Mutating a minibinder against a DUF433 protein

The target is a DUF433 domain-containing protein from Terriglobia, and the sequence used here may be one domain of it.

Target sequence: MADLPTNEYVEIREGSYYFIVGTRIGLDVLVYAYRRGKTPEALLEAYPSIGSLAKVHGVIAFILEHPQAVESYLRELDALWDKFRKEHPIPDDMMERFRRTQEELARRSA

The binder is a helical miniprotein of 92 residues.

Starting sequence: MVTIKEKLELALELIQWIKSILKIMKKLLKKKKKKKIKIHLDRNFQIKEFLKLIDQIIDELKKEKKKNAEKVPKELNKIKTEKKEIEKEIEQ

Predicted structure:
Amino acid sequence: MADLPTNEYVEIREGSYYFIVGTRIGLDVLVYAYRRGKTPEALLEAYPSIGSLAKVHGVIAFILEHPQAVESYLRELDALWDKFRKEHPIPDDMMERFRRTQEELARRSA
Amino acid sequence: MVTIKEKLELALELIQWIKSILKIMKKLLKKKKKKKIKIHLDRNFQIKEFLKLIDQIIDELKKEKKKNAEKVPKELNKIKTEKKEIEKEIEQ
């Protein structure tokens, strides 16, 4: 597991996953949203259970304070997710049929 | 042109694939004791896109039934029921 510390805004639960204190929001969710350019105000609006801008800024400060540890943590999560997807892939023919049907339904609504 | 039969077949196959994925994820969550993959379900946009397509197929067939006074295919009721079960499980 990553050697990421904790603070008053970010805690580890059940030995493996980092959450924003007082919420069910994973640290990774906020990191990715922040990196996509969401402002602290937009983050609070998207995740109201965080409760305050102060806590949003605290999580951002934590992310900025520990850039390498956060990156290692995200890589471990991505590797688990990638492994899961590789072990249980959607069949290619089903994906092609999905895309074709999606395109047709979009055309019919126009 | 995708036929009604092809749309129903795809919806049923997507449902079965989603159900198999959820079953495996539930086992992993129980067995791994808090390696909480379910928190990353928000990042699994493919399942959400599949469920959205299934809704679109349901809506299209309901509109065609209304327009043409045709009987709803048996498979549509199964799709609606199983989709509800999937959504309940994801919401968990």

The site lies mostly on the target's helices. At one end, Met94, Met95, Phe98 and Leu105 offer a nonpolar surface bordered by the charged Arg97, Glu104 and Arg108. In the middle are Trp81, Phe84 and a loop running from His88 to Pro91. At the other end, Tyr17 and Phe19 sit on a strand near Arg24 and Asp28.

The structures and outcomes here are computed rather than measured, so read every effect on binding as a prediction. Each mutant is made from, and compared with, the working design, meaning the best design so far.

1. K35A leaves the prediction about where it was. Lys35, in the binder loop after helix 1, has no lasting partner, while alanine rests against target Phe19. Elsewhere, binder Trp17 stops packing against target Pro89. The lysine seems dispensable, but removing it brings no net gain, and the starting sequence remains the working design.

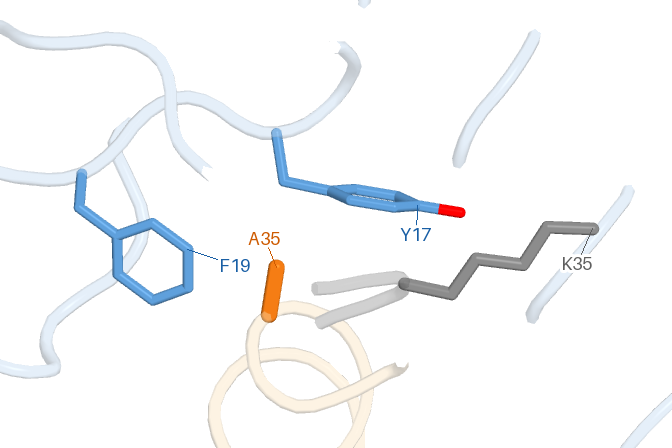
K35A is shown with target Tyr17 and Phe19, the old binder laid onto the new pose, with the old side chain gray, the new one orange and target residues blue. Dashes in these pictures mark polar contacts in a single prediction; only those that persist from model to model count as bonds in the text.

2. E9R is neutral in the calculation and is not kept. Glu9, on binder helix 1, only grazes target Arg97, and arginine puts a second positive charge beside that residue. Like charges repel, but long surface side chains can often turn toward water, which may be why the reversal is tolerated.

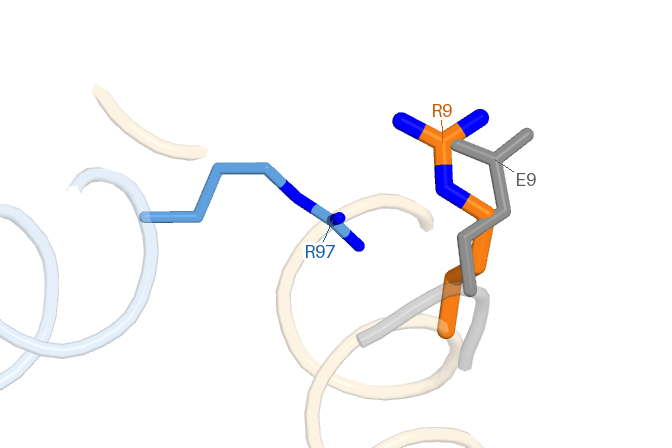
E9R is shown beside target Arg97.

3. L28M makes no appreciable difference, so leucine stays. Either side chain at this helix 1 position lies against target Phe84, as one might expect of two nonpolar residues of similar size. Binder Lys32 gains a salt bridge to target Glu14, and binder Lys33 meets target Phe19, yet these extra contacts bring no predicted benefit.

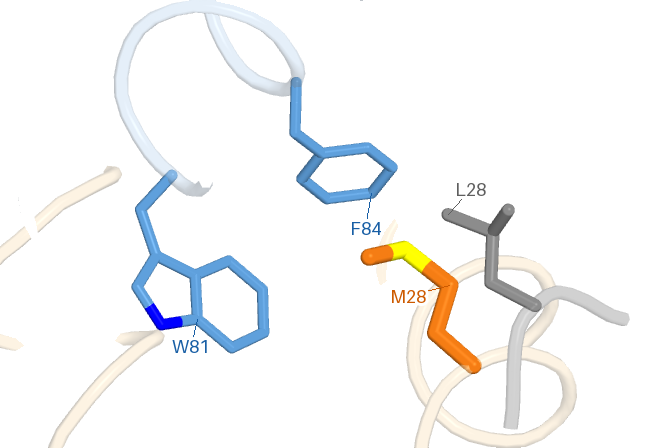
L28M is shown with target Trp81 and Phe84.

4. F50N + I57L is strongly disfavored by the calculation and is discarded. On binder helix 3, Phe50 nestles among target Ile90, Met95 and Phe98, whereas Ile57 only brushes target Thr101 and Leu105. The mutant cannot be placed reliably on the target, so its contacts are unknown. Putting a small polar amide where an aromatic ring filled a hydrophobic patch is the likelier cause, although the two mutations are not tested separately.

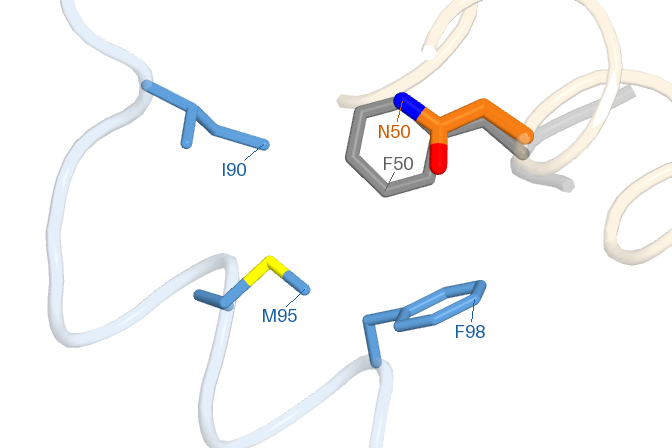
F50N is shown with target Ile90, Met95 and Phe98, the mutant laid onto the earlier design's pose.

5. The calculation is indifferent to L14M, which is set aside. Leucine and methionine both reach from helix 1 to target Met94. Around them, binder Trp17 and Phe50 gain some packing while binder Glu13 and Leu53 lose some, suggesting that the patch simply rearranges.

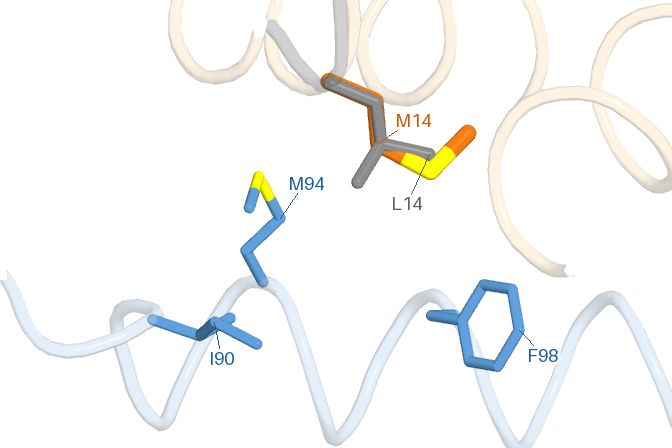
L14M is shown with target Ile90, Met94 and Phe98.

6. K35Q comes out level with the working design and is not adopted. Where the loop lysine has no stable contact, glutamine just skims target Arg24 and Gly26. Exchanging one flexible polar side chain for another appears to give the target little to hold.

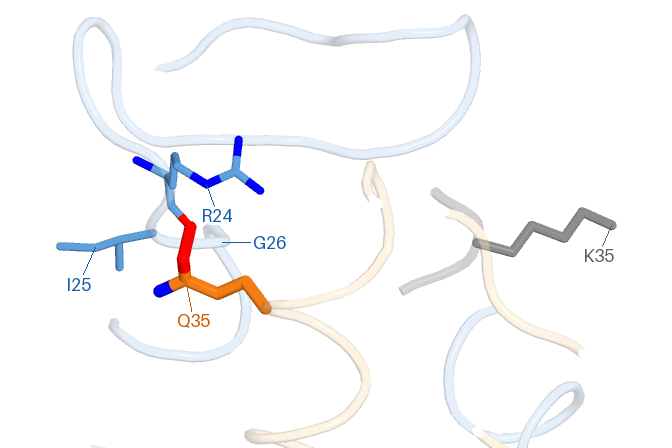
K35Q is shown with target Arg24, Ile25 and Gly26, the old binder laid onto the new pose.

7. L10M + L28T + K33R is disfavored and dropped. At binder position 10 on helix 1, methionine keeps leucine's contacts with target Arg97 and Phe98 but trades Thr101 for Met94. Binder Thr28 still meets target Phe84, and binder Arg33 loses the lysine's faint contact with target Glu14. Binder Glu13 and Trp17 also lose some packing. Threonine is smaller than leucine and less suited to a helix, which could contribute, but no single mutation can be blamed.

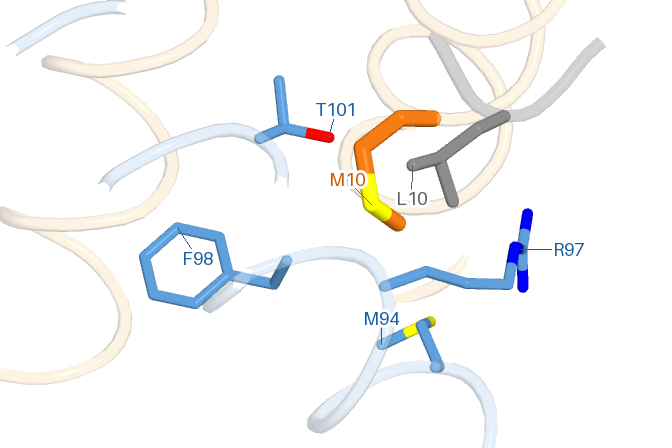
L10M is shown with target Met94, Arg97, Phe98 and Thr101.

8. The calculation disfavors W17F + E49N + F50I, so none is kept. Binder Phe17 still lies along the target's central loop, but lacks the ring NH with which tryptophan hydrogen-bonds to the backbone of target Pro89. On helix 3, Asn49 loses glutamate's hydrogen bond to target Gln102, and Ile50 holds target Phe98 while giving up Ile90 and Met95. Any of these losses could matter.

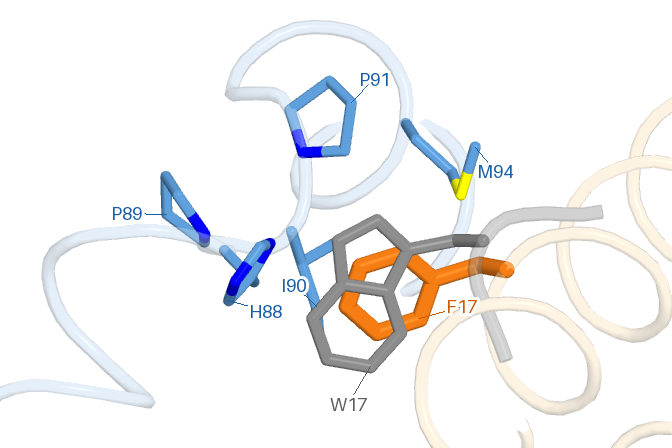
W17F is shown with target His88, Pro89, Ile90, Pro91 and Met94.

9. K33G + K35L + H40Y is favored by the calculation and becomes the working design. On helix 2, Tyr40 preserves histidine's hydrogen bond to target Asp28 and packs against target Asp28 and Trp81 instead of Leu77. In the binder loop, Leu35 settles against target Tyr17 and Phe19, where lysine had no partner. Binder Gly33 makes only glancing contacts, but the backbone of its neighbor Lys34 now hydrogen-bonds to target Arg24. Better cover for the target's aromatic rings and a more pliable loop are both plausible reasons, and the credit belongs to the set.

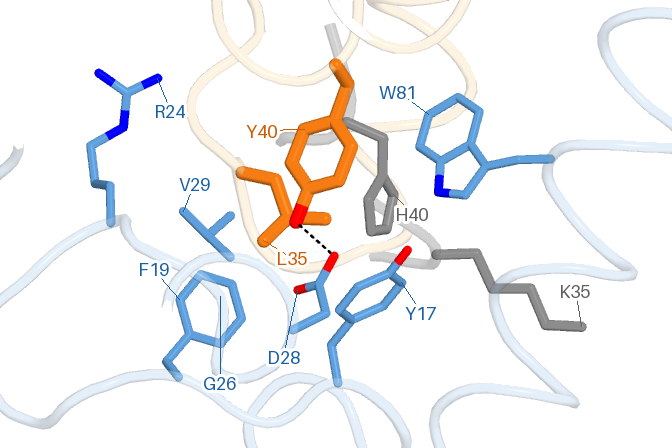
H40Y and K35L are shown with target Tyr17, Phe19, Arg24, Asp28, Val29 and Trp81.

10. With K32R, the prediction hardly moves, and the working design stands. Lysine and arginine at this position, late in helix 1, both lean on target Tyr17. The swap preserves a long chain and a positive charge, which probably explains the tie.

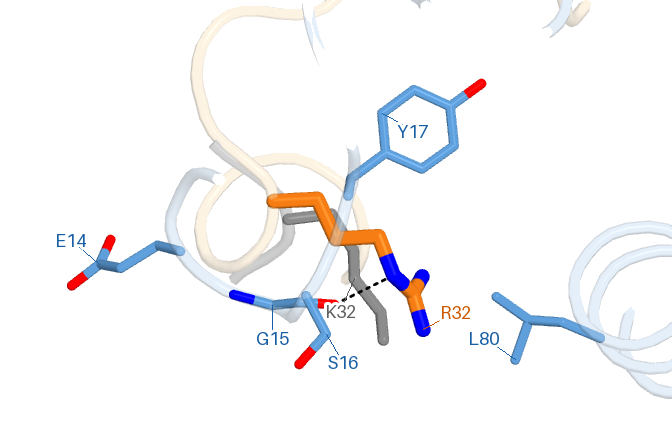
K32R is shown with target Glu14, Gly15, Ser16, Tyr17 and Leu80.

11. K36R + F50L + L53E is disfavored and goes no further. Binder loop residue 36 exchanges a backbone hydrogen bond with target Arg24 for packing against target Tyr17. Binder Leu50 reaches target Ile90 and Phe98 but no longer Met95. Binder Glu53 hydrogen-bonds to target Gln102, yet loses target Thr101 and sets a charged side chain against Phe98. A thinner hydrophobic face on helix 3 is a reasonable explanation, though the loop change may share the cost.

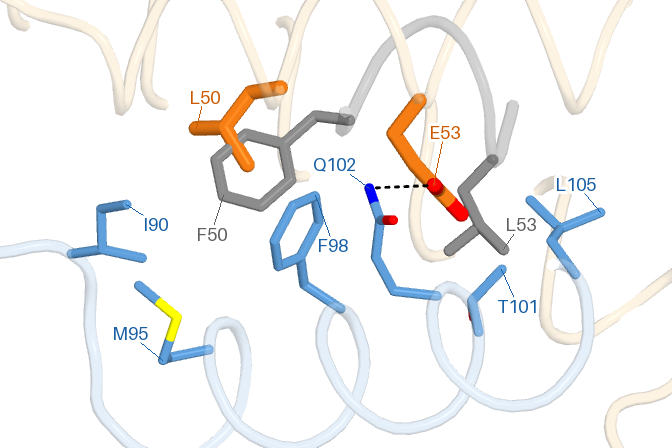
L53E and F50L are shown with target Ile90, Met95, Phe98, Thr101, Gln102 and Leu105.

12. I21L + K34R is neither favored nor disfavored, and is not retained. On helix 1, Leu21 packs against target Phe84, whereas isoleucine only brushes target His88. Binder residue 34 loses its backbone hydrogen bond to target Arg24, and binder Leu28 and Leu35 each lose an aromatic partner. The gain and losses may offset one another.

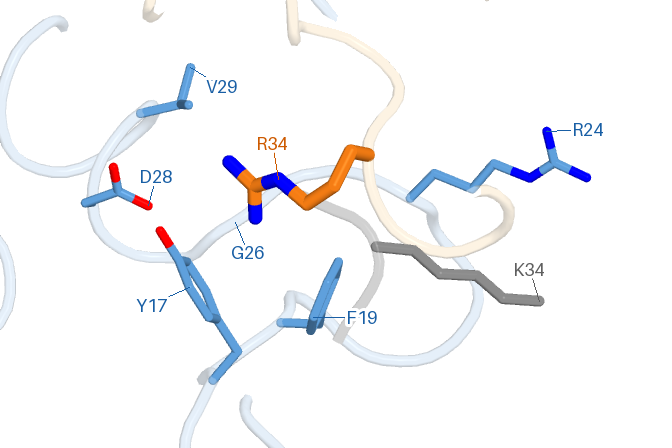
K34R is shown with target Tyr17, Phe19, Arg24 and Asp28, the old binder laid onto the new pose.

13. The calculation favors E9N + K32M, and both mutations are carried forward. Binder Asn9, like the glutamate before it, scarcely reaches target Arg97. Binder Met32 lies on target Tyr17 as lysine did, while binder Leu35 leaves that ring. The contacts alone do not explain the gain. An uncharged methionine may be easier to bury against tyrosine, but its effect is not isolated.

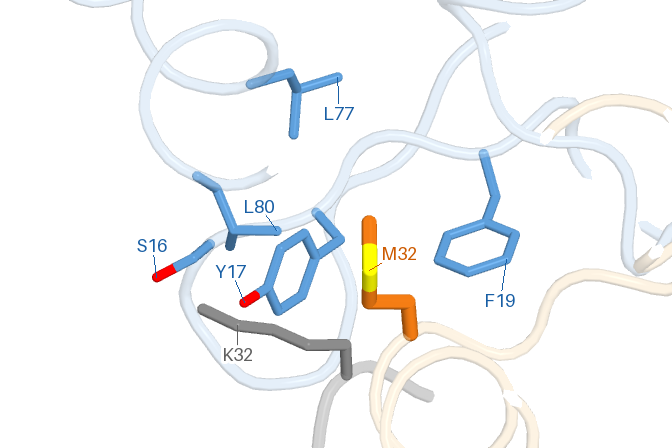
K32M is shown with target Ser16, Tyr17, Phe19, Leu77 and Leu80.

14. K7L + L35K + F50M is disfavored by the calculation and is rejected. On helix 1, Leu7 gives up a salt bridge to target Glu104 for marginal contacts with target Thr101 and Leu105. Binder residue 35 touches the target only lightly before and after. Binder Met50 retains target Ile90 and Phe98 but misses Met95. The lost charge pair and the lost ring are both suspects, and a new salt bridge from binder Lys36 to target Asp28 does not rescue the mutant.

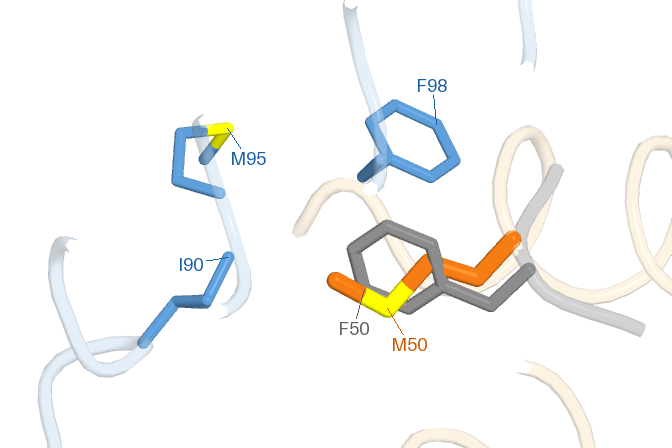
F50M is shown with target Ile90, Met95 and Phe98.

15. E49L + E60R is disfavored, so both helix 3 glutamates stay. Binder residue 49 now has little contact as either glutamate or leucine. Binder Glu60 forms a salt bridge with target Arg108, and arginine turns that into a meeting of like charges. The repulsion may outweigh its new packing against target Leu105 and hydrogen bond to target Ser109. A salt bridge between binder Arg43 and target Asp28 also disappears.

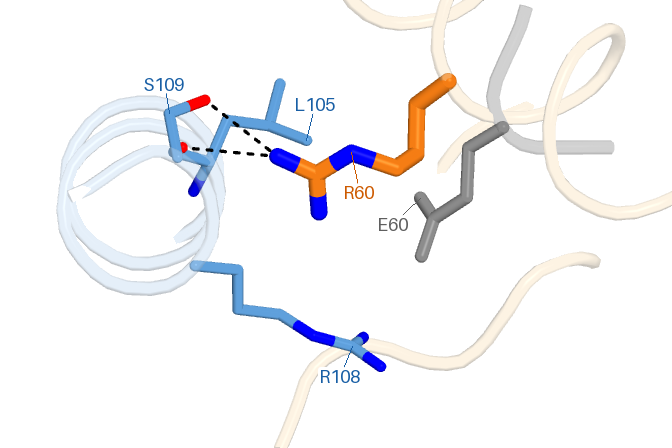
E60R is shown with target Leu105, Arg108 and Ser109.

16. E13V + E60F ties with the working design and is left behind. On helix 1, Val13 keeps contact with target Met94, shedding both a salt bridge to target Arg97 and an unfavorable approach to target Asp93. Binder Phe60 replaces the salt bridge to target Arg108 with packing against that residue and Leu105. Salt bridges seem expendable here when something else compensates.

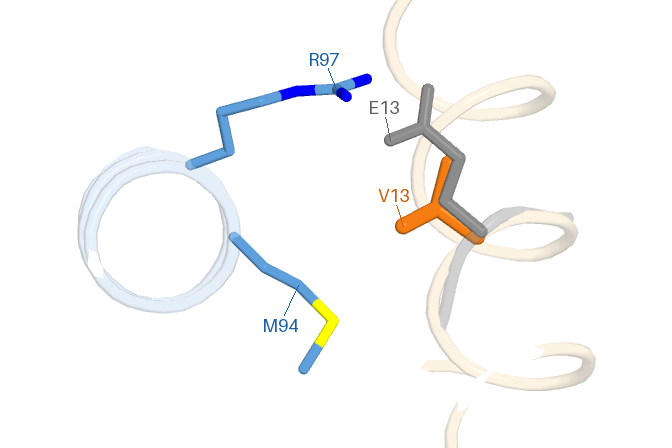
E13V is shown with target Met94 and Arg97.

17. The calculation disfavors L28I + G33M, and neither is kept. Binder Leu28 spans target Trp81 and Phe84, while isoleucine, which branches closer to the backbone, reaches only Phe84. Binder Met33 finds no lasting partner and removes glycine's freedom from the loop. Either change could account for the result.

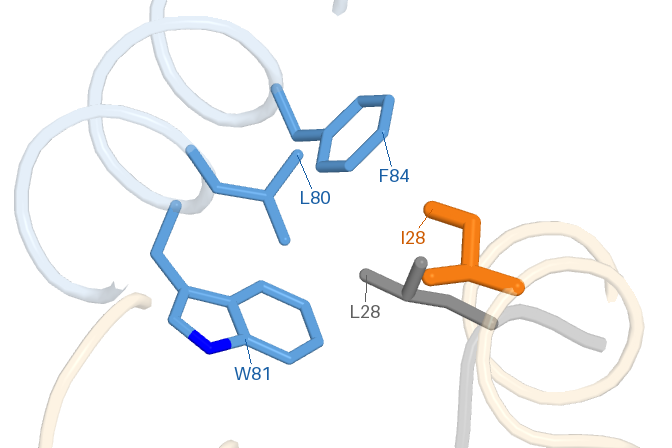
L28I is shown with target Leu80, Trp81 and Phe84.

18. N44Y is disfavored, so asparagine remains. From helix 2, Asn44 packs against target Trp81 and Arg85 and hydrogen-bonds to the arginine. Tyrosine keeps Trp81 and bonds to target Asp78, but loses Arg85 altogether. Since this is a single mutation, the cost traces to this position, where the compact amide apparently fits better than a large ring.

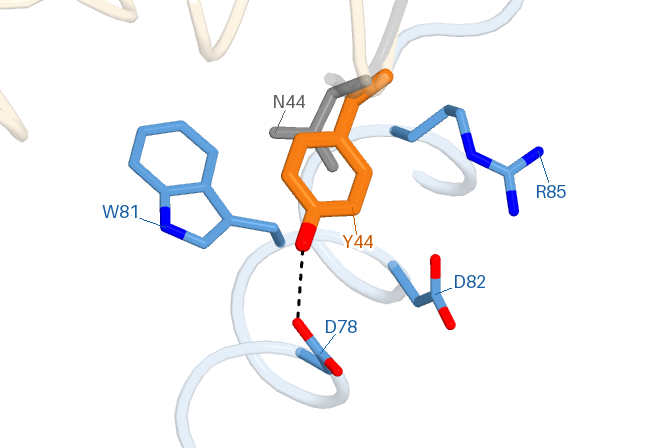
N44Y is shown with target Asp78, Trp81, Asp82 and Arg85.

19. I24A is favored by the calculation and joins the working design. Ile24, on helix 1, touches target Phe84 and His88, and alanine keeps only Phe84, so added contact at this position is not the explanation. Alanine's strong preference for helices, or relief of crowding against the target's rings, may be responsible.

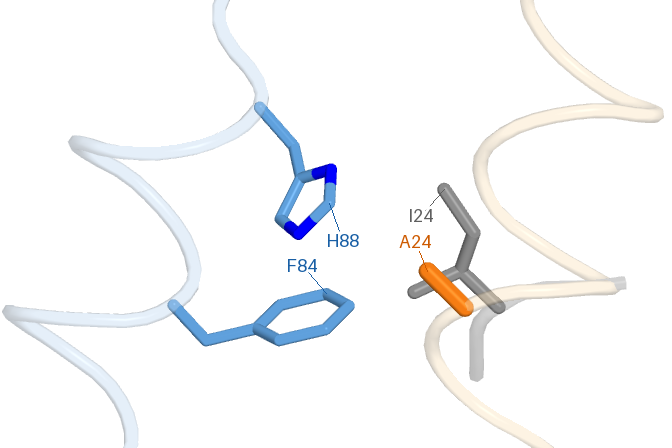
I24A is shown with target Phe84 and His88.

The best design overall carries E9N + I24A + K32M + K33G + K35L + H40Y. The calculation strongly favors it over the starting design, and its interface is predicted with confidence.

Final sequence: MVTIKEKLNLALELIQWIKSILKAMKKLLKKMGKLKIKIYLDRNFQIKEFLKLIDQIIDELKKEKKKNAEKVPKELNKIKTEKKEIEKEIEQ

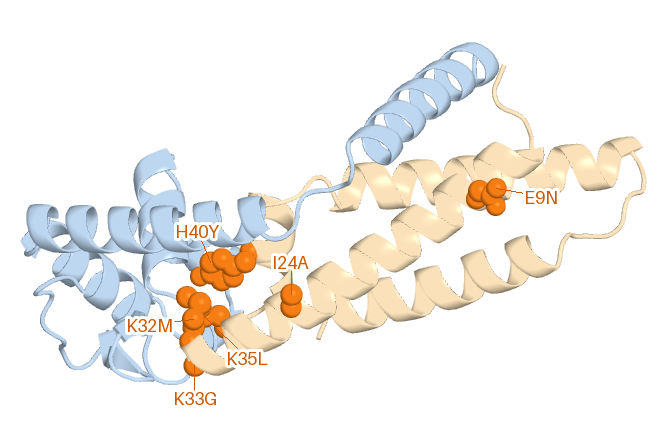
The whole final complex is shown with the target pale blue, the binder pale orange and the side chains that differ from the start as orange spheres.

Against this target, the predictions favor a binder that covers the hydrophobic patch around target Ile90, Met95 and Phe98. Binder Phe50 does this with support from Leu10 and Leu53, while binder Trp17 adds packing and a hydrogen bond to the target's central loop. Every mutant that replaces Phe50 is disfavored. Each carries other mutations too, but the pattern argues for keeping the aromatic ring.

Around target Trp81 and Phe84, the predictions favor fit over bulk: a small alanine at binder position 24, leucine or methionine at 28, and asparagine rather than tyrosine at 44. Toward target Tyr17, Phe19 and Asp28, they favor nonpolar Met32 and Leu35, a flexible Gly33 and a hydrogen-bonding Tyr40 on the binder, all supported only in combinations.

At the charged edge, the best design pairs binder Lys7 with target Glu104 and binder Glu60 with target Arg108, although phenylalanine at 60 is tolerated alongside E13V. Judging from the disfavored combinations, the choices to avoid on the binder are a positive charge at 60, an acid at 53, threonine or isoleucine at 28, and a smaller or polar side chain at 50.